The starting design was an antibody Fv set against a HEAT repeat domain-containing protein from Enterobacteriaceae, with loops from its heavy chain (HC) and light chain (LC) lying across two target helices.

Target sequence: MSMSPAIANTFLFEMMKDKSKDVTLAVIYALGEGRCQADNIKRELRRLSESDDMEIKVAAIKALGRLYR

Starting design: VH: QVQLVESGGGVVRPGRSLRLSCAASGFTFSTLSMNWVRQAPGKGLEWVAYITLFGNTKYYRDSVKGRFTISRDDSKNTLYLQMNSLRTEDTAVYYCARKRFVDSPDIVGPGGMDVWGLGTTVTVSS VL: DIVMTQSPLSLSVTPGEPASISCRSSQSLLEYLSLYYLDWYLQKPGHSPQLLIYLASNRFSGVPDRFSGSGSGTEYTLKISRVEAEDVGVYYCMQSADFPYTFGQGTKLEIK

In silico complex, binder last:
Amino acid sequence: MSMSPAIANTFLFEMMKDKSKDVTLAVIYALGEGRCQADNIKRELRRLSESDDMEIKVAAIKALGRLYR
Amino acid sequence: QVQLVESGGGVVRPGRSLRLSCAASGFTFSTLSMNWVRQAPGKGLEWVAYITLFGNTKYYRDSVKGRFTISRDDSKNTLYLQMNSLRTEDTAVYYCARKRFVDSPDIVGPGGMDVWGLGTTVTVSS
Amino acid sequence: DIVMTQSPLSLSVTPGEPASISCRSSQSLLEYLSLYYLDWYLQKPGHSPQLLIYLASNRFSGVPDRFSGSGSGTEYTLKISRVEAEDVGVYYCMQSADFPYTFGQGTKLEIK
């Protein structure tokens, strides 16, 4: 079985401080897959769905789609 | 009981070294990022260093970069601060503090430093 | 470095009266995951700091509900609705939006 959700989220967030695009995309994907419904996560994904970077924008739109499915 | 206990402080001359330890108990040390924070006599709080939960990334305030090294040994539940080339302005009480992650229906993200040690005193004087 | 400026630096309050402490940052503390990375700590005389409020407005477990935090962007406020004798100490705001983490200067709260 995997690590607990809290430890996994902590690890992903620590990696996001790197600010690299690949890590950012992986975090966005993980948030969508986990269907995280916290208000700040929905707000963050909405913000990213308006990104000037097309890969980030598309990833955020997909993650939002998963949250509301 | 969740607890952090610092040790290794002392009185030293400028240019010398000290190693601080922070012993953790009552929680799973390996799951949390850790900080050192200091407080000079009669002064406010000053953040010193941060280490991620896996120990793979470390951050320092500029005035200690290159002189201080934060590290952790998860098998011993211990956080360390190696302090080299000590200066009089490093005189302070040094606290270790754990940082928690919040995962609730309302909020997901890093929280504050929720557990602090009692502090260990470092005095650097001629 | 993000500069944190607290005001006032000293407060003298009659027990039962409200208190308000402001914290201003030199840049927005809105960052990753759309959160405001501002914490409030209390250091009681002779003790280590203790967490009161995290992420601008979230009360830490066990902190009385007379403590509240608010704010966004560059302006944050800690309020104590009815000050009690046990609230004496120095209050610090701290930002964790960017390294190095930085504290405000501290606000000393005393009872009249």
């Amino acid at each position: 079985m995997s690590m607990s959700p809290a430890i996994a989220n902590t690890f992903l967030f620590e990696m996001m401080k790197d600010k690299s695009k690949d890590v950012t995309l992986a975090v966005i994907y993980a948030l969508g897959e986990g269907r995280c419904q916290a208000d700040n996560i929905k707000r963050e994904l909405r913000r990213l769905s308006e990104s000037d970077d097309m890969e980030i924008k598309v990833a955020a739109i997909k993650a939002l789609g998963r949250l509301y499915r | 009981q969740v607890q952090l206990v610092e040790s290794g402080g002392g009185v030293v001359r400028p240019g010398r070294s000290l190693r601080l330890s922070c012993a953790a108990s009552g929680f799973t040390f390996s799951t949390l990022s850790m900080n050192w924070v200091r407080q000079a006599p009669g002064k406010g709080l000053e953040w010193v260093a941060y280490i991620t939960l896996f120990g793979n990334t470390k951050y320092y305030r500029d005035s200690v970069k290159g002189r201080f090294t934060i590290s952790r040994d998860d098998s011993k539940n211990t956080l360390y601060l190696q302090m080299n080339s000590l200066r009089t302005e490093d005189t302070a009480v040094y606290y270790c503090a754990r940082k928690r992650f919040v995962d609730s229906p309302d909020i997901v993200g890093p929280g504050g430093m929720d557990v602090w040690g009692l502090g260990t005193t470092v005095t650097v004087s001629s | 470095d993000i500069v944190m400026t607290q005001s006032p630096l000293s407060l003298s309050v009659t027990p039962g009266e409200p208190a308000s402490i402001s914290c201003r940052s030199s840049q927005s503390l809105l960052e990753y995951l759309s959160l405001y990375y501002l914490d409030w700590y209390l250091q009681k005389p002779g003790h280590s700091p203790q967490l009161l409020i995290y992420l601008a407005s979230n009360r830490f477990s066990g902190v009385p509900d007379r403590f509240s935090g608010s704010g966004s962007g560059t302006e944050y406020t800690l309020k104590i609705s009815r000050v009690e004798a046990e609230d004496v100490g120095v209050y610090y705001c701290m930002q964790s939006a960017d390294f190095p983490y930085t504290f405000g200067q501290g606000t000393k709260l005393e009872i009249k």

Numbering is sequential along each chain, and residues without an HC or LC label belong to the target. Every structure and effect on binding described here came from computation, not experiment.

Along the first helix, HC Thr31, HC Leu53 and HC Phe54 rested on Ile7, Thr10 and Phe11 respectively. HC Ser33 and HC Tyr50 hydrogen-bonded to Glu14, and HC Phe101 covered Phe13. CDR-L1 spanned both helices, with LC Tyr32 and LC Leu33 against Met16 and LC Ser34 bonded to Arg43 and Glu44. Each variant was built on the best design so far, called the template.

The HC Asn56Met/Ile107Ser variant was compared with the template, and its predicted binding was worse. HC Asn56 had made no lasting contact, and HC Ile107 in CDR-H3 had only grazed Ala38 and Asn40. The variant could not be placed reliably, and such sparse contacts did not explain the loss.

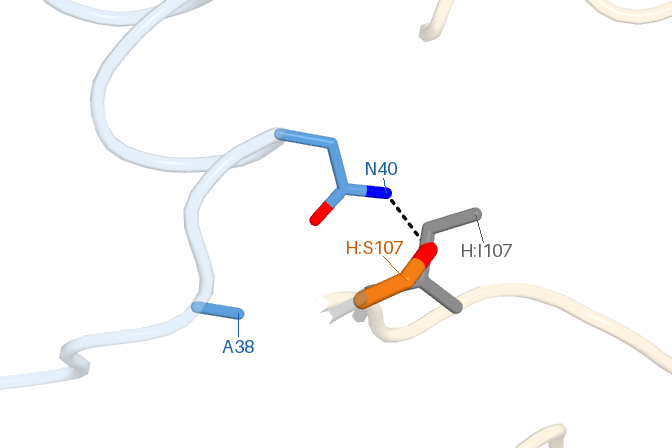
HC Ile107Ser near Ala38 and Asn40, with the old side chain gray, the new one orange and target residues blue. Throughout, dashed lines are the polar contacts of just the one model drawn; a bond that most other predictions lack is treated as absent in the text.

HC Thr31Val/Phe54Met made little difference to modelled binding, and the template was kept. HC Val31 in CDR-H1 lay against Ile7 as threonine had, and HC Met54 in CDR-H2 took over the contact with Phe11. This nonpolar patch seemed to tolerate hydrophobic replacements of similar size.

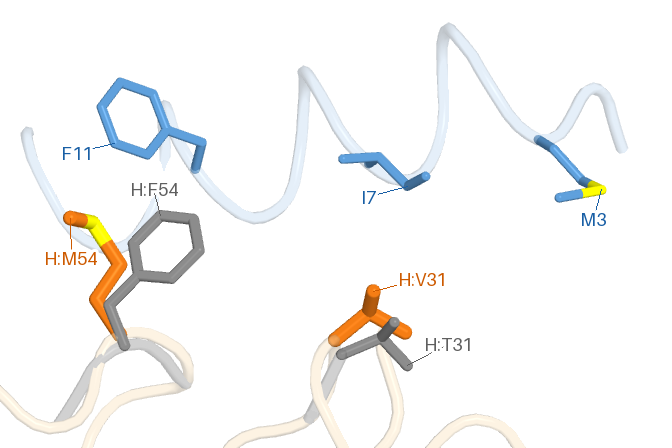
HC Thr31Val/Phe54Met beside Met3, Ile7 and Phe11.

Next to the template, HC Ser104Ile/LC Leu33Ser was predicted to bind worse. HC Ser104 had merely brushed Ala38, whereas LC Leu33 had bridged the helices, touching Met16 and Ile41 while its backbone bonded to Asn40. No dependable pose emerged, but a small, polar serine would probably leave that hydrophobic space unfilled.

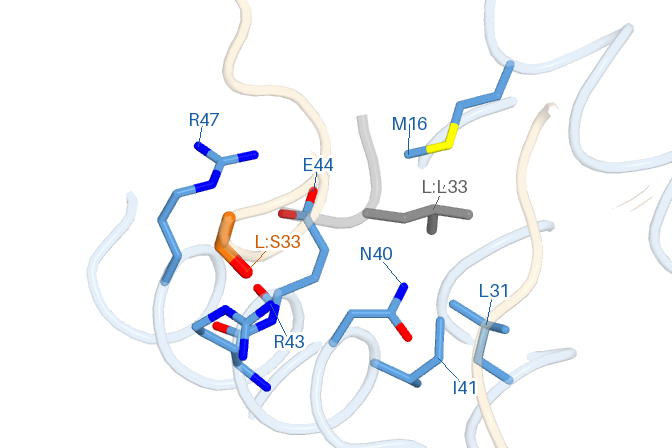
LC Leu33Ser laid onto the template's pose, among Met16, Asn40, Ile41 and Glu44.

After HC Thr31Ile/LC Leu33Asn, the Fv was expected to bind more loosely. The original residues had packed against Ile7 and against Met16 and Ile41 respectively, and the new arrangement was uncertain. Asparagine is close to leucine in size, so its polarity may have been the problem, although the HC edit could have contributed.

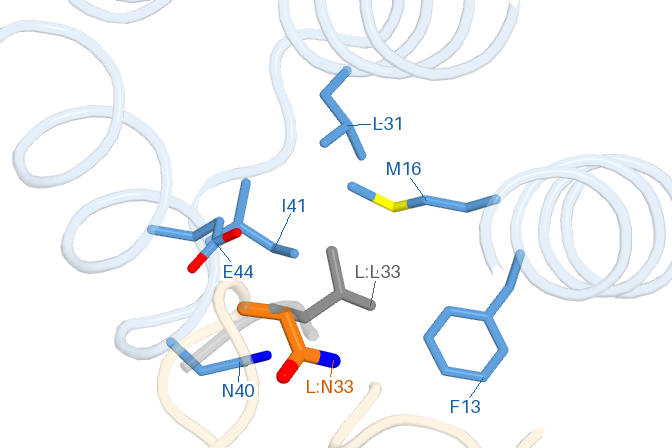
LC Leu33Asn superimposed on the template's pose, near Phe13, Met16 and Ile41.

The HC Phe101Leu/Ser104Gly variant was judged about equivalent in computed binding and was not adopted. HC Phe101 had covered Asn9, Thr10 and Phe13, while leucine reached only Phe13. HC Gly104 stayed at the fringe of Ala38. Hydrogen bonds to Asn9 and Lys17 lapsed elsewhere, but HC Val108 gained contact with Phe13, perhaps compensating.

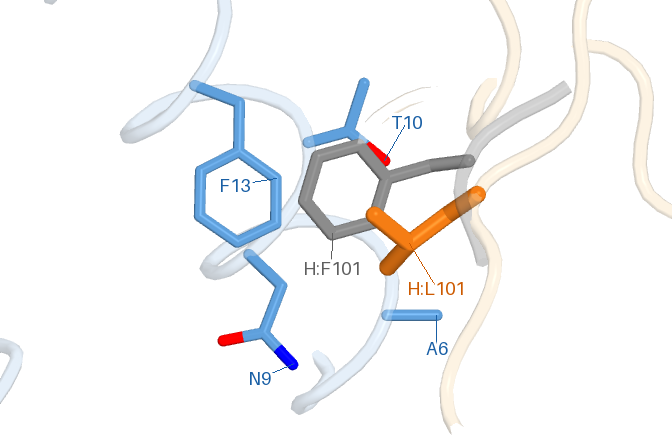
HC Phe101Leu with Ala6, Asn9, Thr10 and Phe13.

HC Thr52Arg/LC Phe99Tyr improved predicted binding, and this variant became the template. HC Thr52 in CDR-H2 had touched only Glu14. The longer arginine lay along Phe11, Glu14 and Met15, bonded to the Glu14 backbone and formed a salt bridge with Asp18. In CDR-L3, LC Tyr99 settled against Lys17, which phenylalanine had hardly reached. HC Tyr59 also bonded to Asp18 and HC Lys99 paired with Glu14, though some other hydrogen bonds were lost. Positive charge plausibly suited this acidic stretch, but neither edit was tested alone.

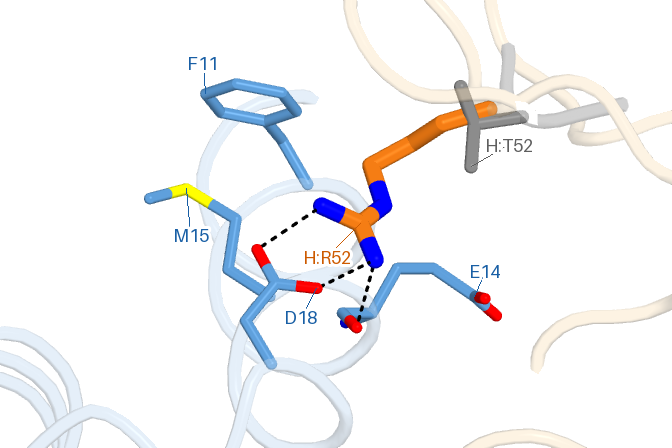
HC Thr52Arg alongside Phe11, Glu14, Met15 and Asp18.

Against the new template, LC Tyr32Phe/Leu33Phe bound worse in the model. LC Phe32 kept Met16 and Lys19 but let go of Lys17. LC Phe33 added Leu31, Ile41 and Glu44 to leucine's contacts, yet neighbouring LC Ser34 lost hydrogen bonds to Arg43 and the Glu44 backbone. The larger ring may have gained packing at the cost of shifting the loop.

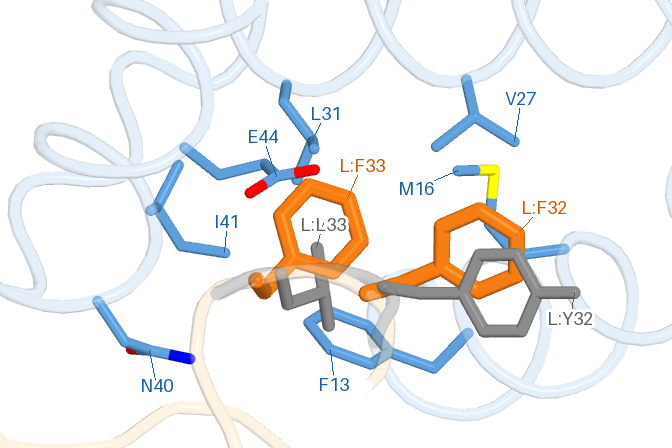
LC Tyr32Phe/Leu33Phe amid Phe13, Met16, Leu31, Ile41 and Glu44.

With HC Asp103Gln/LC Glu31Ala, tighter binding was predicted, and both edits were carried forward. Neither acidic residue had held a steady contact in the template. HC Gln103 in CDR-H3 reached Ala6 and hydrogen-bonded to its backbone and to Thr10, while LC Ala31 remained unengaged. The longer, neutral amide may have helped, as might shedding negative charge near a surface bearing several acids.

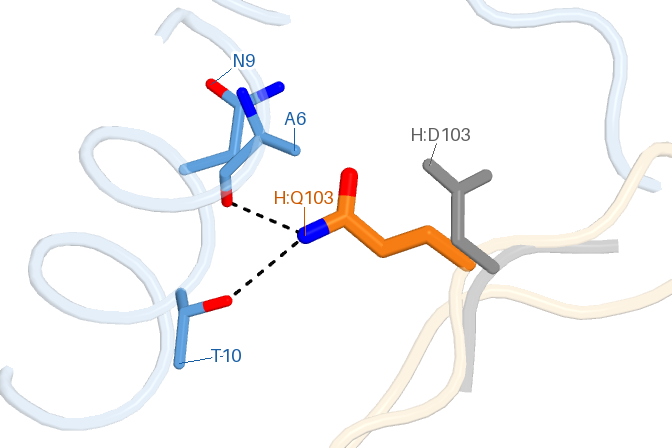
HC Asp103Gln next to Ala6, Asn9 and Thr10.

HC Thr31Tyr/LC Leu33Val was assessed against that template, and its computed binding was worse. HC Tyr31 still rested on Ile7. LC Val33 kept Phe13 and touched Ile41, but lost leucine's contact with Met16 and its backbone bond to Glu44, suggesting that valine was too short. HC Gln103 also lost its hydrogen bonds.

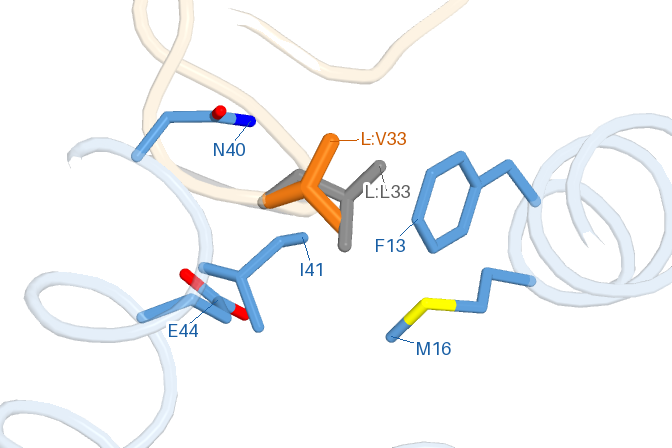
LC Leu33Val with Phe13, Met16, Asn40, Ile41 and Glu44.

HC Gln103Asn/LC Tyr32Phe weakened modelled binding. Shorter by one methylene, HC Asn103 gave up the bonds to Ala6 and Thr10 and only skimmed the target's N-terminal region. LC Phe32 retained Met16 and Lys17, although LC Leu33 slipped off Met16. Either the reduced reach or the missing hydroxyl could have been responsible.

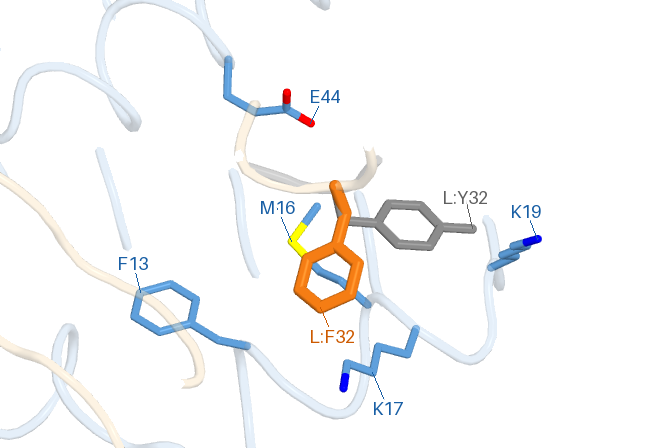
LC Tyr32Phe near Phe13, Met16, Lys17 and Lys19.

Relative to the template, HC Ser104Ile/Val108Thr was predicted to bind less well. HC Ile104 made no more of Ala38 than serine had. HC Thr108 kept valine's contacts with Phe13, Cys36, Asn40 and Ile41 but lost Ala38, and its hydroxyl probably suited these largely nonpolar surroundings poorly. Elsewhere in CDR-H3, HC Gln103 lost its hydrogen bonds and HC Asp106 drew near the like-charged Asp39.

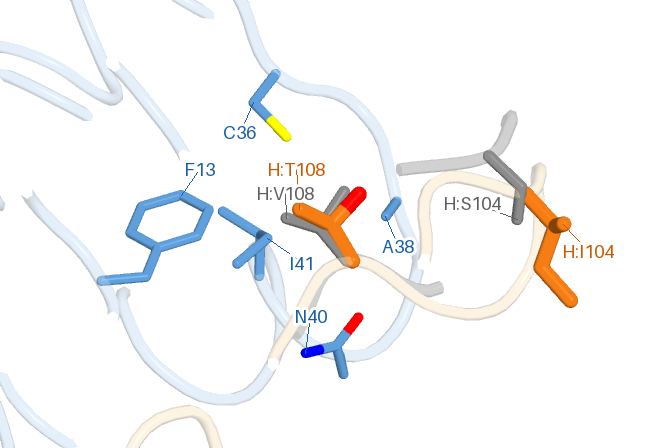
HC Ser104Ile/Val108Thr beside Phe13, Cys36, Ala38, Asn40 and Ile41.

After HC Ile107Gln/LC Tyr101Asp, the Fv was expected to bind more tightly, and it became the template. HC Gln107, like isoleucine, only grazed Ala38 and Asn40. In CDR-L3, LC Asp101 replaced tyrosine's hydrogen bond to Lys17 with a salt bridge, and HC Lys99 no longer sat close to that positive charge. HC Ser33 regained Glu14, and HC Pro105 formed a backbone bond with Asp39, while HC Gln103 lost its bond to Ala6. Better charge pairing around Lys17 was a plausible cause, though the edits were not separated.

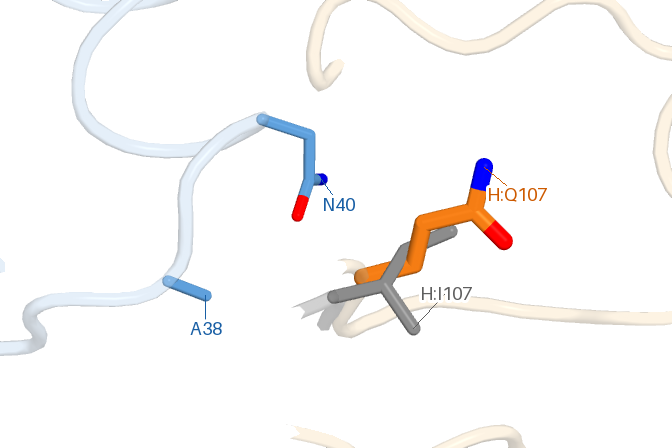
HC Ile107Gln by Ala38 and Asn40.

The HC Leu53Asp/Tyr59Gln variant was judged far worse in predicted binding. HC Leu53 in CDR-H2 had covered Thr10 and Phe11, whereas aspartate kept only Phe11 and put a negative charge beside Glu14. HC Gln59 scarcely reached Asp18, to which tyrosine had hydrogen-bonded. Repulsion probably compounded the lost contacts.

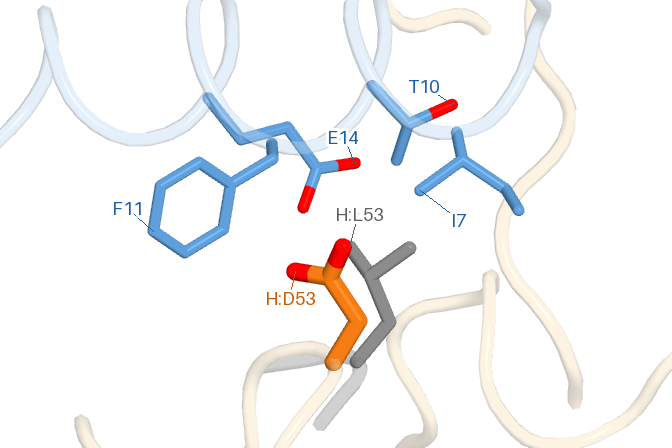
HC Leu53Asp with Ile7, Thr10, Phe11 and Glu14.

LC Leu33Lys/Ser96Arg made computed binding much weaker. LC Leu33 had nestled against Phe13 and Met16, and the backbone of LC Ser96 in CDR-L3 had bonded to Lys17. The variant had no trustworthy pose, but lysine would presumably have brought charge into a hydrophobic site, and arginine might have repelled Lys17.

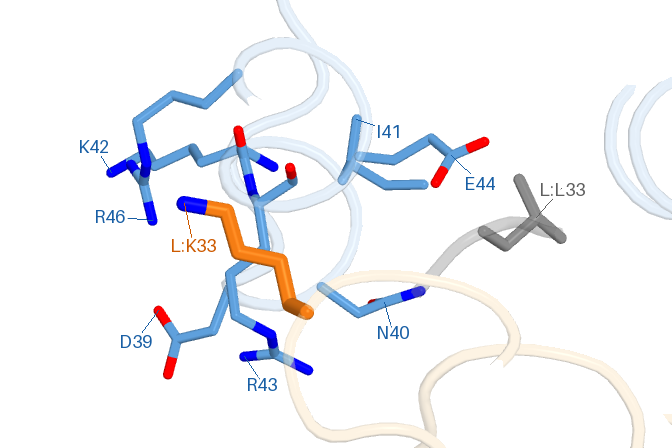
LC Leu33Lys laid onto the template's pose, near Asn40, Ile41, Arg43 and Glu44.

Beside the template, LC Leu33Phe/Tyr99Phe was modelled as binding worse. LC Phe99 still lay against Lys17. LC Phe33 again reached Leu31, Ile41 and Glu44, but its backbone bonds to Asn40 and Glu44 were gone, as was the bond from LC Ser34 to Arg43. As before, extra bulk appeared to disturb the loop's hydrogen bonding.

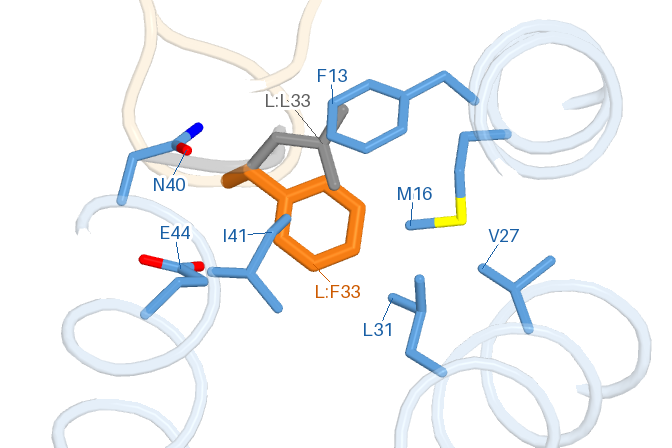
LC Leu33Phe among Phe13, Met16, Leu31, Asn40, Ile41 and Glu44.

Following HC Phe54Pro/LC Leu33Val, far looser binding was predicted. HC Phe54 had spread across Met3, Ile7 and Phe11, and LC Leu33 across Phe13 and Met16, so two hydrophobic contacts were trimmed at once. Proline may also have distorted CDR-H2, though the variant's placement was too uncertain to tell.

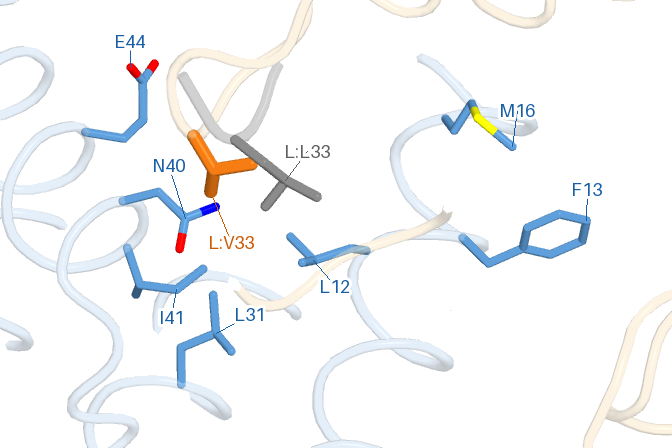
LC Leu33Val near Phe13, Met16, Leu31 and Ile41.

The HC Leu53Trp/LC Ser96Gln variant was weighed against the template, and its computed binding was far worse. LC Gln96 preserved the backbone bond to Lys17. HC Trp53 kept Phe11 and traded Thr10 for Ile7, while HC Phe54 lost Met3 and Ile7. HC Arg52 came off Phe11, although it gained a salt bridge with Glu14. The bulky indole seemed to crowd its neighbours off their sites.

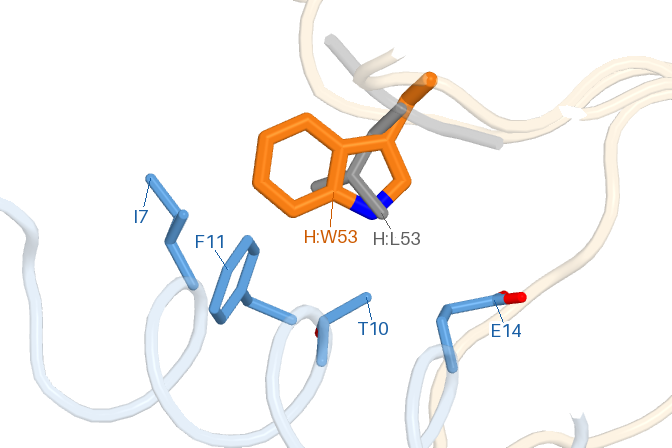
HC Leu53Trp beside Ile7, Thr10, Phe11 and Glu14.

HC Pro105Ser/LC Tyr32Phe sharply reduced predicted binding. HC Ser105 kept the backbone bond to Asp39, though it may have left CDR-H3 more flexible. LC Phe32 stayed on Met16 but moved from Lys17 to Phe13 and Glu44. Backbone bonds from LC Leu33 to Asn40 and from LC Ser34 to Arg43 disappeared, suggesting that CDR-L1 had been unseated.

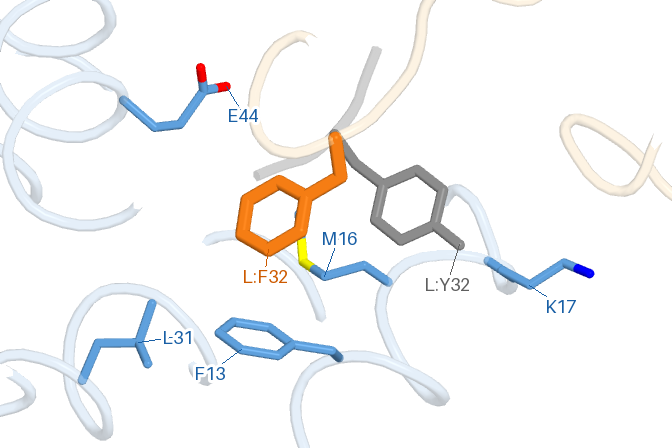
LC Tyr32Phe with Phe13, Met16, Lys17 and Glu44.

The best design overall combined HC Thr52Arg/Asp103Gln/Ile107Gln with LC Glu31Ala/Phe99Tyr/Tyr101Asp. It was predicted to bind far better than the starting design, with moderate confidence in the modelled interface.

Final design: VH: QVQLVESGGGVVRPGRSLRLSCAASGFTFSTLSMNWVRQAPGKGLEWVAYIRLFGNTKYYRDSVKGRFTISRDDSKNTLYLQMNSLRTEDTAVYYCARKRFVQSPDQVGPGGMDVWGLGTTVTVSS VL: DIVMTQSPLSLSVTPGEPASISCRSSQSLLAYLSLYYLDWYLQKPGHSPQLLIYLASNRFSGVPDRFSGSGSGTEYTLKISRVEAEDVGVYYCMQSADYPDTFGQGTKLEIK

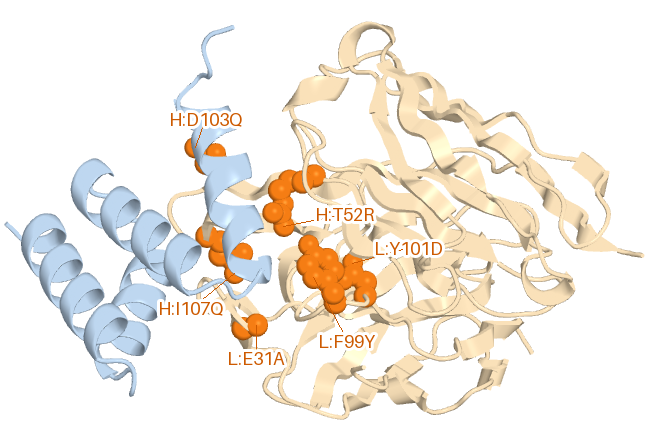
The final complex, with the target pale blue, the binder pale orange and side chains that differ from the start as orange spheres.

Taken together, the predictions favored closely fitted hydrophobic residues bordered by complementary charges. The nonpolar contacts were carried by LC Leu33 on Phe13 and Met16, LC Tyr32 on Met16 and Lys17, HC Val108 on Phe13 and Ala38, and HC Leu53 and HC Phe54 around Phe11. Methionine at HC 54 and leucine at HC 101 were tolerated in the starting design. The preferred polar arrangement placed arginine at HC 52 and tyrosine at HC 59 toward Asp18, aspartate at LC 101 and tyrosine at LC 99 toward Lys17, and glutamine at HC 103, although that glutamine's contacts varied between models.

The predictions disfavored an acid or a bulky ring at HC 53, proline at HC 54, threonine at HC 108, and changes that loosened the backbone bonds from CDR-L1 to Asn40, Arg43 and Glu44. Because the edits came in pairs, each single-position preference remained an inference. The most consistent was to keep LC Leu33 and LC Tyr32, since every variant that altered either was predicted to bind worse.